Mutating a nanobody against a CopG-family ribbon-helix-helix protein

This site mixes helices with loops, and nonpolar side chains with charged ones, so a binder has to bury greasy surface without leaving polar groups unpaired. It belongs to a CopG-family ribbon-helix-helix protein from the TACK group of archaea, and the sequence may be just one domain. Every structure and every verdict on binding here comes from computation, not experiment.

Target sequence: MANGKVKVTLNIDEDVIKKSEKILKEKNIPRSRIVESFLHYVGDPHLYCFSCGEKFYVSKAKVCPKCSFVKCTKCKNCSCKLTEQTSGAVFYMRKVYEDLIGGRVK

Starting nanobody: QVQLQESGGGLVQPGGSLRLSCAASGSDFIIYIMGWYRQAPGKQRELVAAIAGNGRTFYADSVKGRFTISRDNAKNTVYLQMNSLKPEDTAVYYCTADSMKRLPNYWGQGTQVTVSS

Computed backbone of the complex, before any changes:
């Protein structure tokens, strides 16, 4: 059980299933693989540093006390030295990320 | 942990102004991105404005030029100055504190803003 697969039943809007199945078939990707991959991400989310490209896990990152953004675990960069435009882009990408893991994508 | 208390809501005529305040209690106010969301009856909540610890601001397109968010880190307070109010601004306004490591955000109880003649 802990290392095996389980079957789960999901109640999903019919139009969402139809649209996604079309894309998944074109890409030859099983629906269960997509669901498992997303749930894996939700269990331990990560970000990519906008400065050095490092993949880092949010759980391991510290928040900058000056700008309120998470710091890269490798280069320690936050948003303090970013231009207003770049800081805005990072902020809105975070909102997309939050909506995805919070189940608010529509 | 953060607790948020909004104030300053009320009834105002179209074209009028209102200033919302949100007092935060708890540690490390500066590490949070403070913000205001609003929710009209039957609609999803939407981001109105946010402000980072260093004073950078972010606004919804529908309020740019009319609303101004600010924060006073010494008083642990965030403000929303709302000018040129329209009936479509009618909503419950919620103060929020967002740590990038915590989801969902901390939320206040909300304050009603009604724009009506």
């Amino acid at each position: 059980m802990a290392n095996g697969k389980v079957k789960v039943t999901l109640n999903i809007d019919e139009d969402v299933i139809k649209k996604s199945e079309k894309i998944l078939k074109e890409k030859n990707i099983p629906r269960s693989r997509i669901v498992e991959s997303f749930l894996h991400y939700v269990g331990d989310p990560h970000l990519y540093c906008f400065s050095c490209g490092e993949k880092f896990y949010v759980s391991k990152a510290k928040v900058c006390p000056k700008c309120s953004f998470v710091k890269c675990t490798k280069c320690k960069n936050c948003s303090c030295k970013l231009t207003e435009q770049t800081s805005g882009a990072v902020f809105y990408m975070r909102k997309v990320y939050e909506d995805l893991i919070g189940g608010r994508v529509k | 942990q953060v607790q948020l208390q909004e104030s300053g809501g009320g009834l105002v005529q179209p074209g009028g102004s209102l200033r919302l305040s949100c007092a935060a209690s708890g540690s490390d106010f500066i590490i949070y991105i403070m913000g205001w969301y609003r929710q009209a009856p039957g609609k999803q909540r939407e981001l109105v404005a946010a402000i980072a610890g260093n004073g950078r601001t972010f606004y919804a397109d529908s309020v740019k030029g009319r609303f101004t968010i600010s924060r006073d880190n010494a008083k642990n307070t965030v403000y929303l100055q709302m000018n040129s109010l329209k009936p479509e601004d009618t909503a419950v306004y919620y103060c929020t504190a967002d740590s990038m490591k915590r989801l969902p955000n901390y939320w206040g109880q909300g304050t009603q803003v009604t724009v009506s003649s």

Residues are numbered sequentially along each chain, not by an antibody scheme. All mutations are in the binder. Each candidate is made from and compared with the reference, the best design so far. The first reference is the starting nanobody, which the model cannot place reliably on the target.

The first candidate, D98V, K101L and N105L, is predicted to be neutral. Making these CDR3 positions hydrophobic leaves the binding mode as uncertain as before, so there are no contacts to interpret. The reference stays.

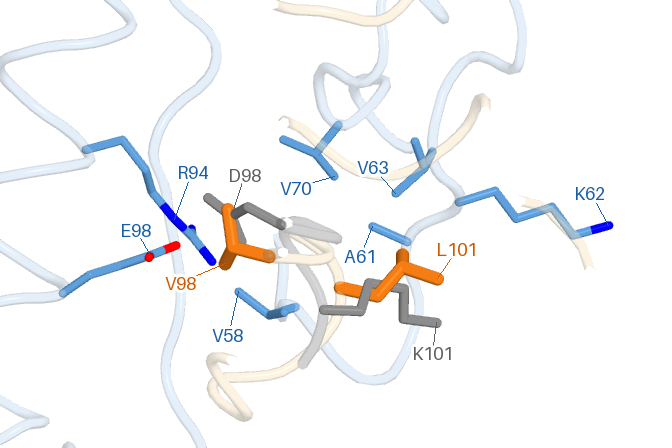
K101L and D98V near target Val58, Val63, Arg94 and Glu98, with old side chains gray, new ones orange and target residues blue. Each close-up shows one of several predicted models, with close polar atoms joined by dashes; the text goes by what most predictions agree on, which may be fewer bonds.

K101R, R102E and N105S together are predicted to be beneficial, and the candidate becomes the reference. A defined pose emerges, with binder Arg101 hydrogen-bonding to the backbone of target Ala61 and lying against Val63. Binder Glu102 has no consistent partner, and Ser105 only grazes target Glu98 and Arg104. Arginine's long stem and hydrogen-bonding tip plausibly suit this spot, but its contribution is not isolated.

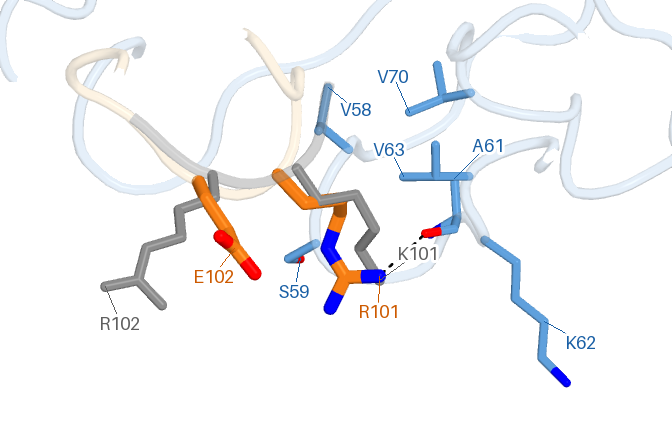
K101R and R102E near target Val58, Ser59, Ala61 and Val63.

I30R, in CDR1, scores level with the reference and is not kept. Both side chains rest against target Pro65. A backbone hydrogen bond to target Ser68 appears at binder position 30 as one disappears at position 31, which looks more like an exchange than a gain.

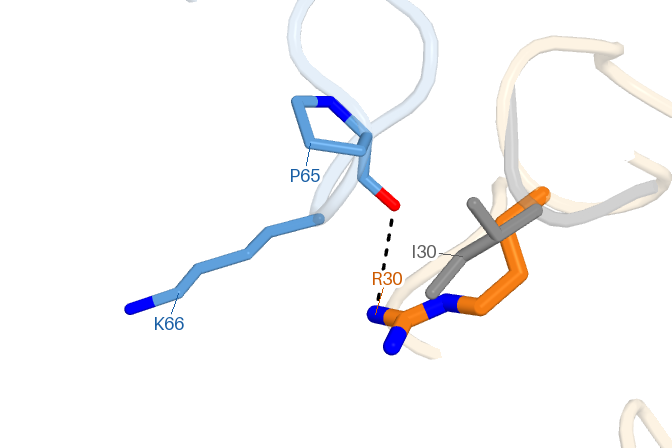
I30R beside target Pro65 and Lys66.

The combination of I31L, R56H and T57A is predicted to stabilize the complex and is carried forward. Binder Leu31 adds target Val63 to its Pro65 contact, while the Ser68 bond shifts to binder position 30. In CDR2, His56 gives up arginine's bond to the backbone of target Leu82, keeps the one to Ser87 and leans on Glu84. Binder Ala57 makes a backbone hydrogen bond to target Glu84, where threonine had no stable contact. The shorter side chains may let CDR2 sit closer to this helix.

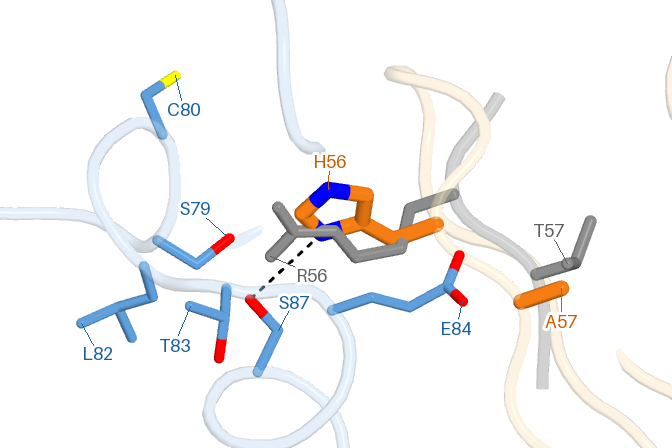
R56H and T57A near target Leu82, Thr83, Glu84 and Ser87.

N54G scores below the reference and is dropped. The main-chain bond to target Lys66 survives, but asparagine's contact with Cys67 goes, as do hydrogen bonds from binder Tyr32, His56 and Ala57. A flexible glycine probably holds CDR2 less firmly.

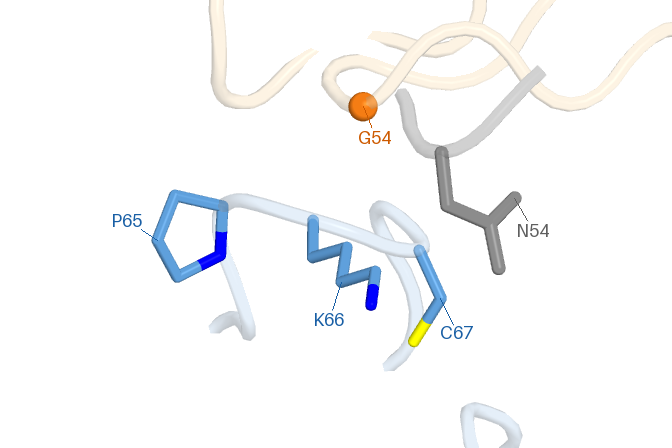
N54G beside target Pro65, Lys66 and Cys67.

D98L is predicted to be beneficial and enters the reference. Binder Asp98 formed a salt bridge with target Lys95 but also sat close to the like-charged Glu98. Leucine instead lies against target Phe91 and Glu98, and binder framework residues Tyr37 and Leu47 gain contact with Lys95. Relieving the repulsion and covering an aromatic ring appear to be worth more than the salt bridge.

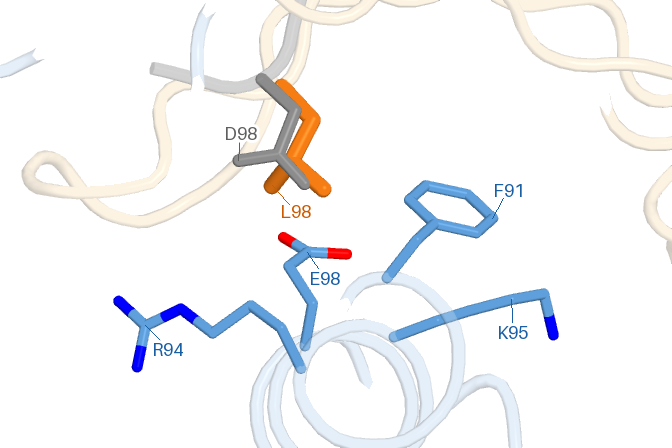
D98L among target Phe91, Arg94, Lys95 and Glu98.

With S105D, the prediction is deleterious, so serine stays. In the reference, binder Ser105 hydrogen-bonds to target Glu98 through both backbone and side chain. Aspartate trades those bonds for a salt bridge with target Arg104, and binder Gln44 loses touch with Lys106. Target Glu98 again seems a poor neighbor for an acid.

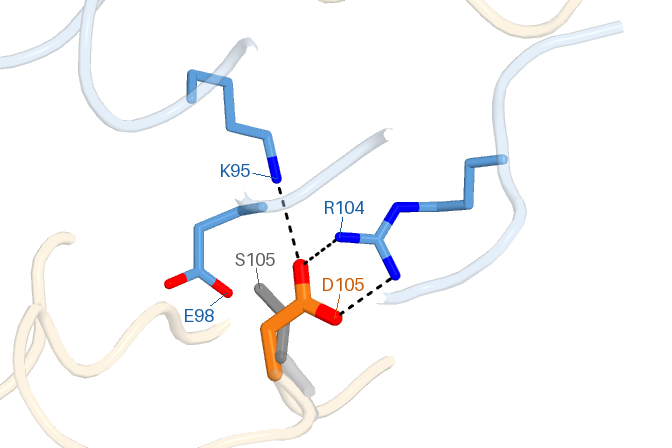
S105D near target Lys95, Glu98 and Arg104.

G53D is predicted to destabilize the complex severely and is discarded. The backbone of binder Gly53 hydrogen-bonds to target Cys67 and Ser68, whereas with aspartate the model no longer settles on a pose. A carboxylate is probably hard to accommodate so near the carbonyl oxygens of this loop.

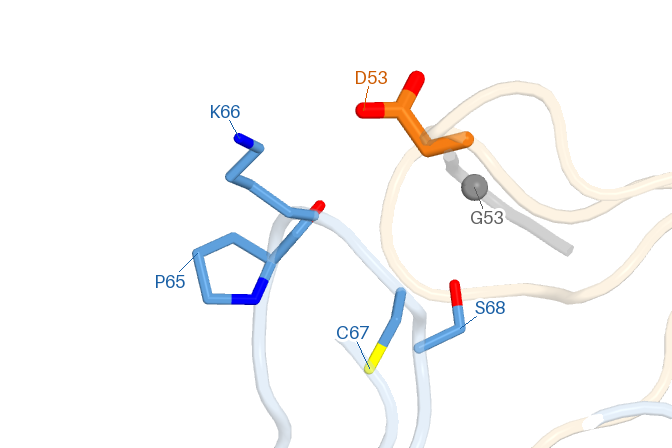
G53D beside target Pro65, Lys66, Cys67 and Ser68.

G53P also scores far below the reference and is set aside. Once more no dependable pose remains. Proline has no amide hydrogen and restricts the backbone, either of which could break glycine's pairing with the target loop.

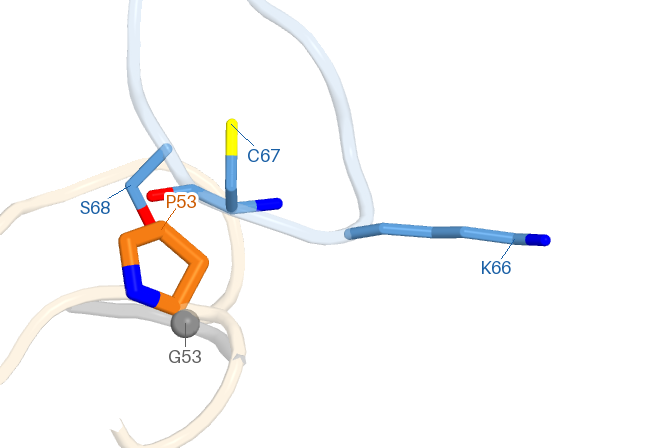
G53P laid onto the reference pose, beside target Lys66, Cys67 and Ser68.

The candidate with I30Y, I33F and L98F is predicted to be strongly deleterious and is not kept. Binder Tyr30 retains isoleucine's contacts, Phe33 adds target Ser68 to Phe69 and Phe91, and Phe98 stays on Phe91 while swapping Glu98 for Lys95. However, binder Gly53 loses its bond to target Cys67, and binder Leu47 leaves Tyr92 and Lys95. The added bulk may wedge the surfaces apart, though no single ring can be blamed.

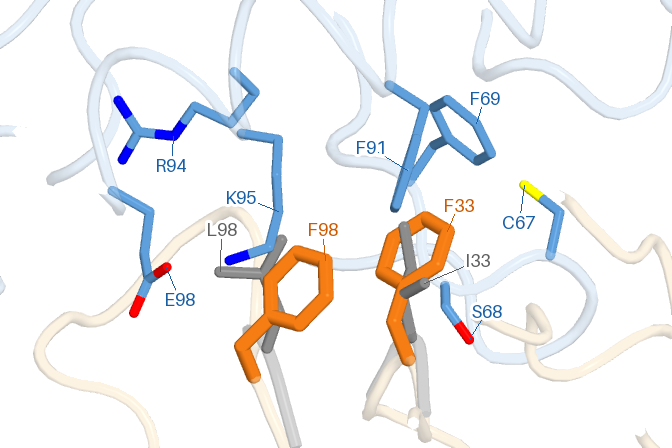
I33F and L98F near target Ser68, Phe69, Phe91, Lys95 and Glu98.

L31T, H56R and F58N together fall far below the reference, which stands. Binder Phe58 spans target Phe69, Ser87, Gly88, Phe91 and Tyr92, whereas asparagine touches only Phe91 and Tyr92. Binder Thr31 loses target Pro65, and Arg56 reaches for the backbone of Ser79 and Leu82 as Ala57 loses its bond to Glu84. Reduced nonpolar coverage is a likely part of the cost.

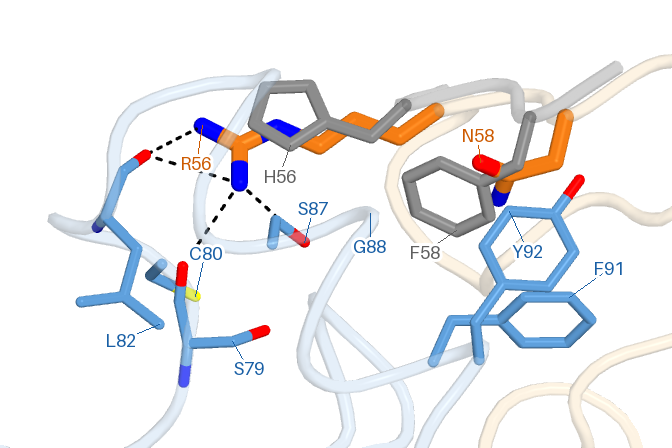
H56R and F58N near target Ser79, Leu82, Ser87, Phe91 and Tyr92.

P104H scores above the reference and replaces it. Proline and histidine alike merely brush target Glu98. Elsewhere there are small shifts, with binder Leu103 exchanging target Tyr97 for Pro45 and binder Ile33 reaching Ser68. These contacts do not clearly explain the gain.

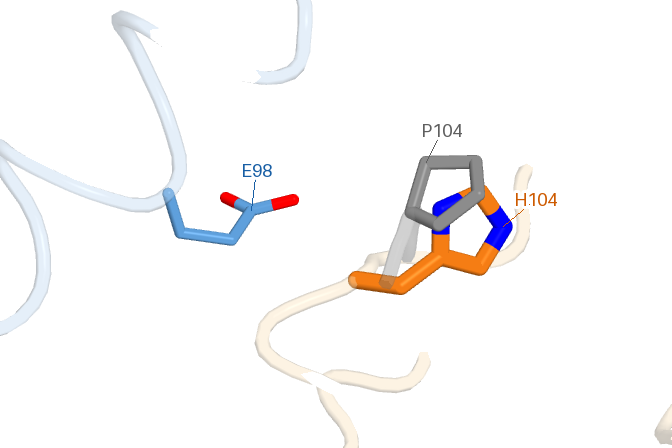
P104H near target Glu98.

H56R on its own is predicted to destabilize the complex, and histidine is retained. Arginine bonds to the backbone of target Leu82 and Thr83 but lacks histidine's hydrogen bond to Ser87. The binder also loses the Gly53 bond to Cys67, the Ala57 bond to Glu84 and the Leu98 contact with Phe91. The same losses accompanied H56R earlier, suggesting that the long side chain unseats CDR2.

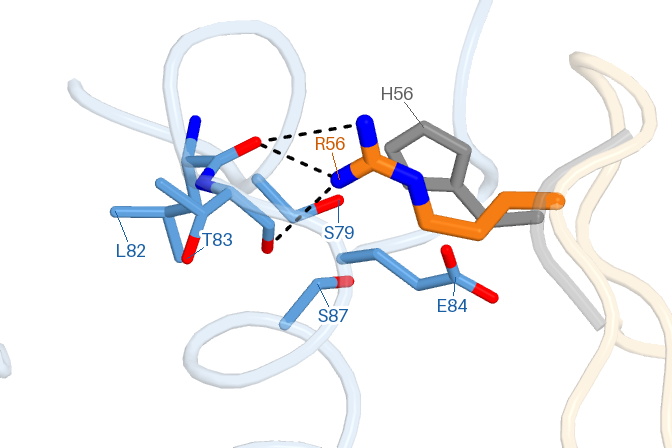
H56R near target Leu82, Thr83, Glu84 and Ser87.

For I33L, G53E and F58L, the prediction is strongly deleterious, and none is kept. The model cannot place this candidate with confidence. The mutations disturb both binder residues that bridge target Phe69 and Phe91, and put an acid at position 53. Given G53D, the glutamate might be enough, but the effects cannot be separated.

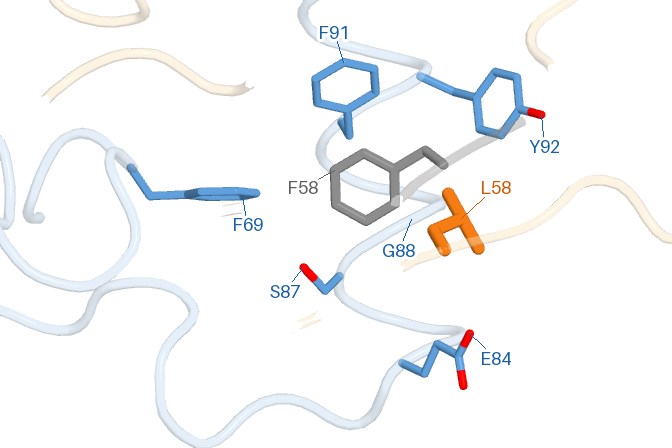
F58L near target Phe69, Ser87, Gly88, Phe91 and Tyr92.

I30Y, L31I and F58L score far below the reference and are also dropped. Binder Tyr30 picks up target Pro65 as Ile31 loses it. Binder Leu58 still meets target Gly88, Phe91 and Tyr92 but falls short of Phe69 and Ser87. This suggests that hydrophobicity alone may not replace the breadth of a ring, although F58L is not tested alone.

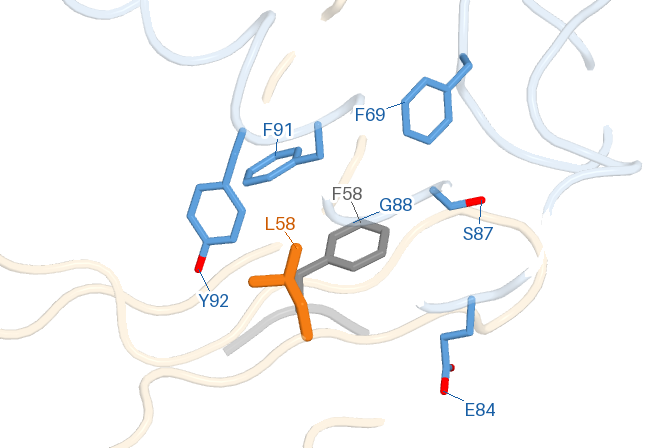
F58L among target Phe69, Glu84, Ser87, Phe91 and Tyr92.

I30R, G53S and Y59M are jointly predicted to stabilize the complex, giving a new reference. Where glycine used only its backbone, binder Ser53 hydrogen-bonds to the target main chain from Pro65 through Ser68, and to the Ser68 side chain. Binder Arg30 adds contact with target Pro65, while Met59 loses tyrosine's backbone bond to Tyr92. I30R was neutral earlier, so serine is the likeliest contributor, without being isolated. Unlike the acids and proline, it offers the loop a small, uncharged donor and keeps its amide hydrogen.

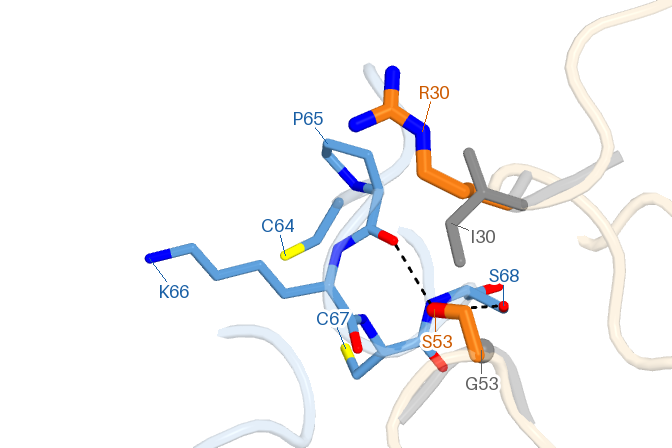
G53S and I30R along target Cys64, Pro65, Lys66, Cys67 and Ser68.

The candidate carrying R30K, L98V and R101W is predicted to be severely deleterious and is discarded. No reliable pose survives. Tryptophan is unlikely to reproduce the bonds from binder Arg101 to the backbone of target Ser59 and Ala61, and valine has less reach toward Phe91 than leucine. Either could matter, as could the lysine.

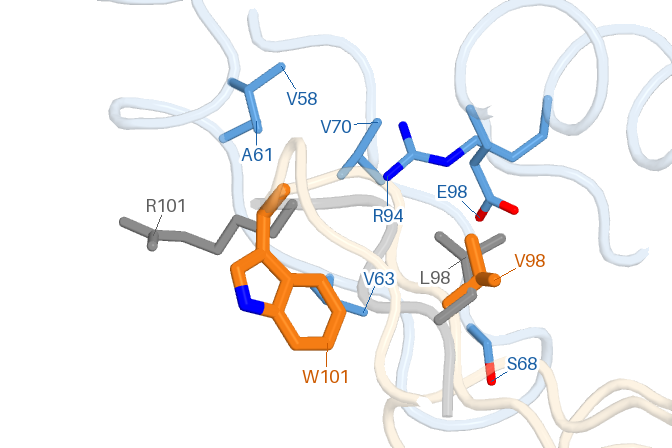
R101W and L98V near target Val58, Ala61, Val63, Arg94 and Glu98.

A57G, F58N and M100I are predicted to destabilize the complex greatly, leaving the reference in place. Binder Gly57 keeps the backbone bond to target Glu84, but Asn58 again retreats to Phe91 and Tyr92. Binder Ile100 retains methionine's contacts with target Phe69 and Arg94 while exchanging Phe91 for Val70. Thinner coverage of the aromatic patch probably contributes.

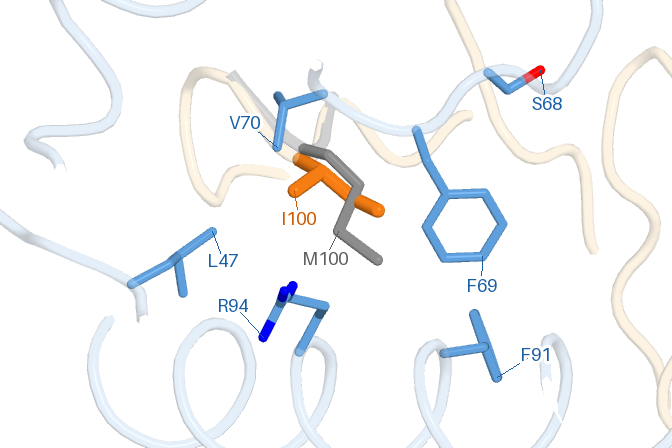
M100I near target Phe69, Val70, Phe91 and Arg94.

L98Y, R101S and S105D score below the reference and are not adopted. Binder Tyr98 stays on target Phe91 but moves from Glu98 to Lys95, and Ser101 only skims the surface where arginine made hydrogen bonds. Binder Asp105 gives up the Glu98 bonds for a salt bridge with target Lys95, close to the like-charged Asp99. S105D was unfavorable alone, so the cost of the other mutations is uncertain.

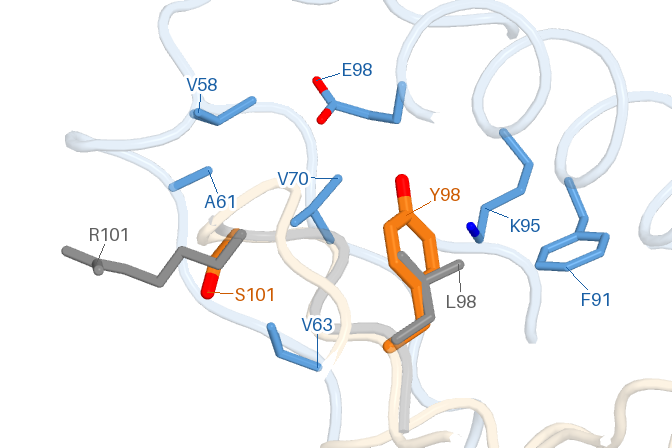
R101S and L98Y near target Val58, Ala61, Val63, Phe91, Lys95 and Glu98.

The best design is therefore the reference established by I30R, G53S and Y59M. It also carries I31L, R56H, T57A, D98L, K101R, R102E, P104H and N105S, scores far above the start, and has a confidently predicted interface.

Final nanobody: QVQLQESGGGLVQPGGSLRLSCAASGSDFRLYIMGWYRQAPGKQRELVAAIASNGHAFMADSVKGRFTISRDNAKNTVYLQMNSLKPEDTAVYYCTALSMRELHSYWGQGTQVTVSS

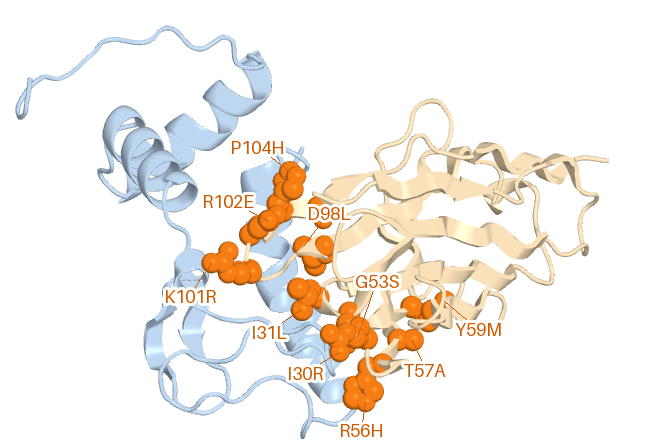
The whole final complex, with the target pale blue, the binder pale orange and side chains that differ from the start as orange spheres.

The predictions favor a nonpolar core over target Phe69, Phe91 and Tyr92, supplied by binder Ile33, Phe58, Leu98 and Met100. Every candidate that replaces Phe58 or puts a ring at 33 or 98 scores lower, though always with other mutations present. Along the target loop from Val63 to Ser68, they favor leucine at binder position 31, glycine or serine at 53 and asparagine at 54. At the rim, they favor histidine over arginine at binder position 56, against target Glu84 and Ser87, with Arg101 reaching the backbone of target Ser59 and Ala61 and Ser105 bonding to Glu98. Histidine at binder position 104 is preferred to proline for reasons that remain unclear. The changes to avoid are acids or proline at 53, glycine at 54, and aspartate at 98 or 105, where even a salt bridge is not predicted to repay its cost.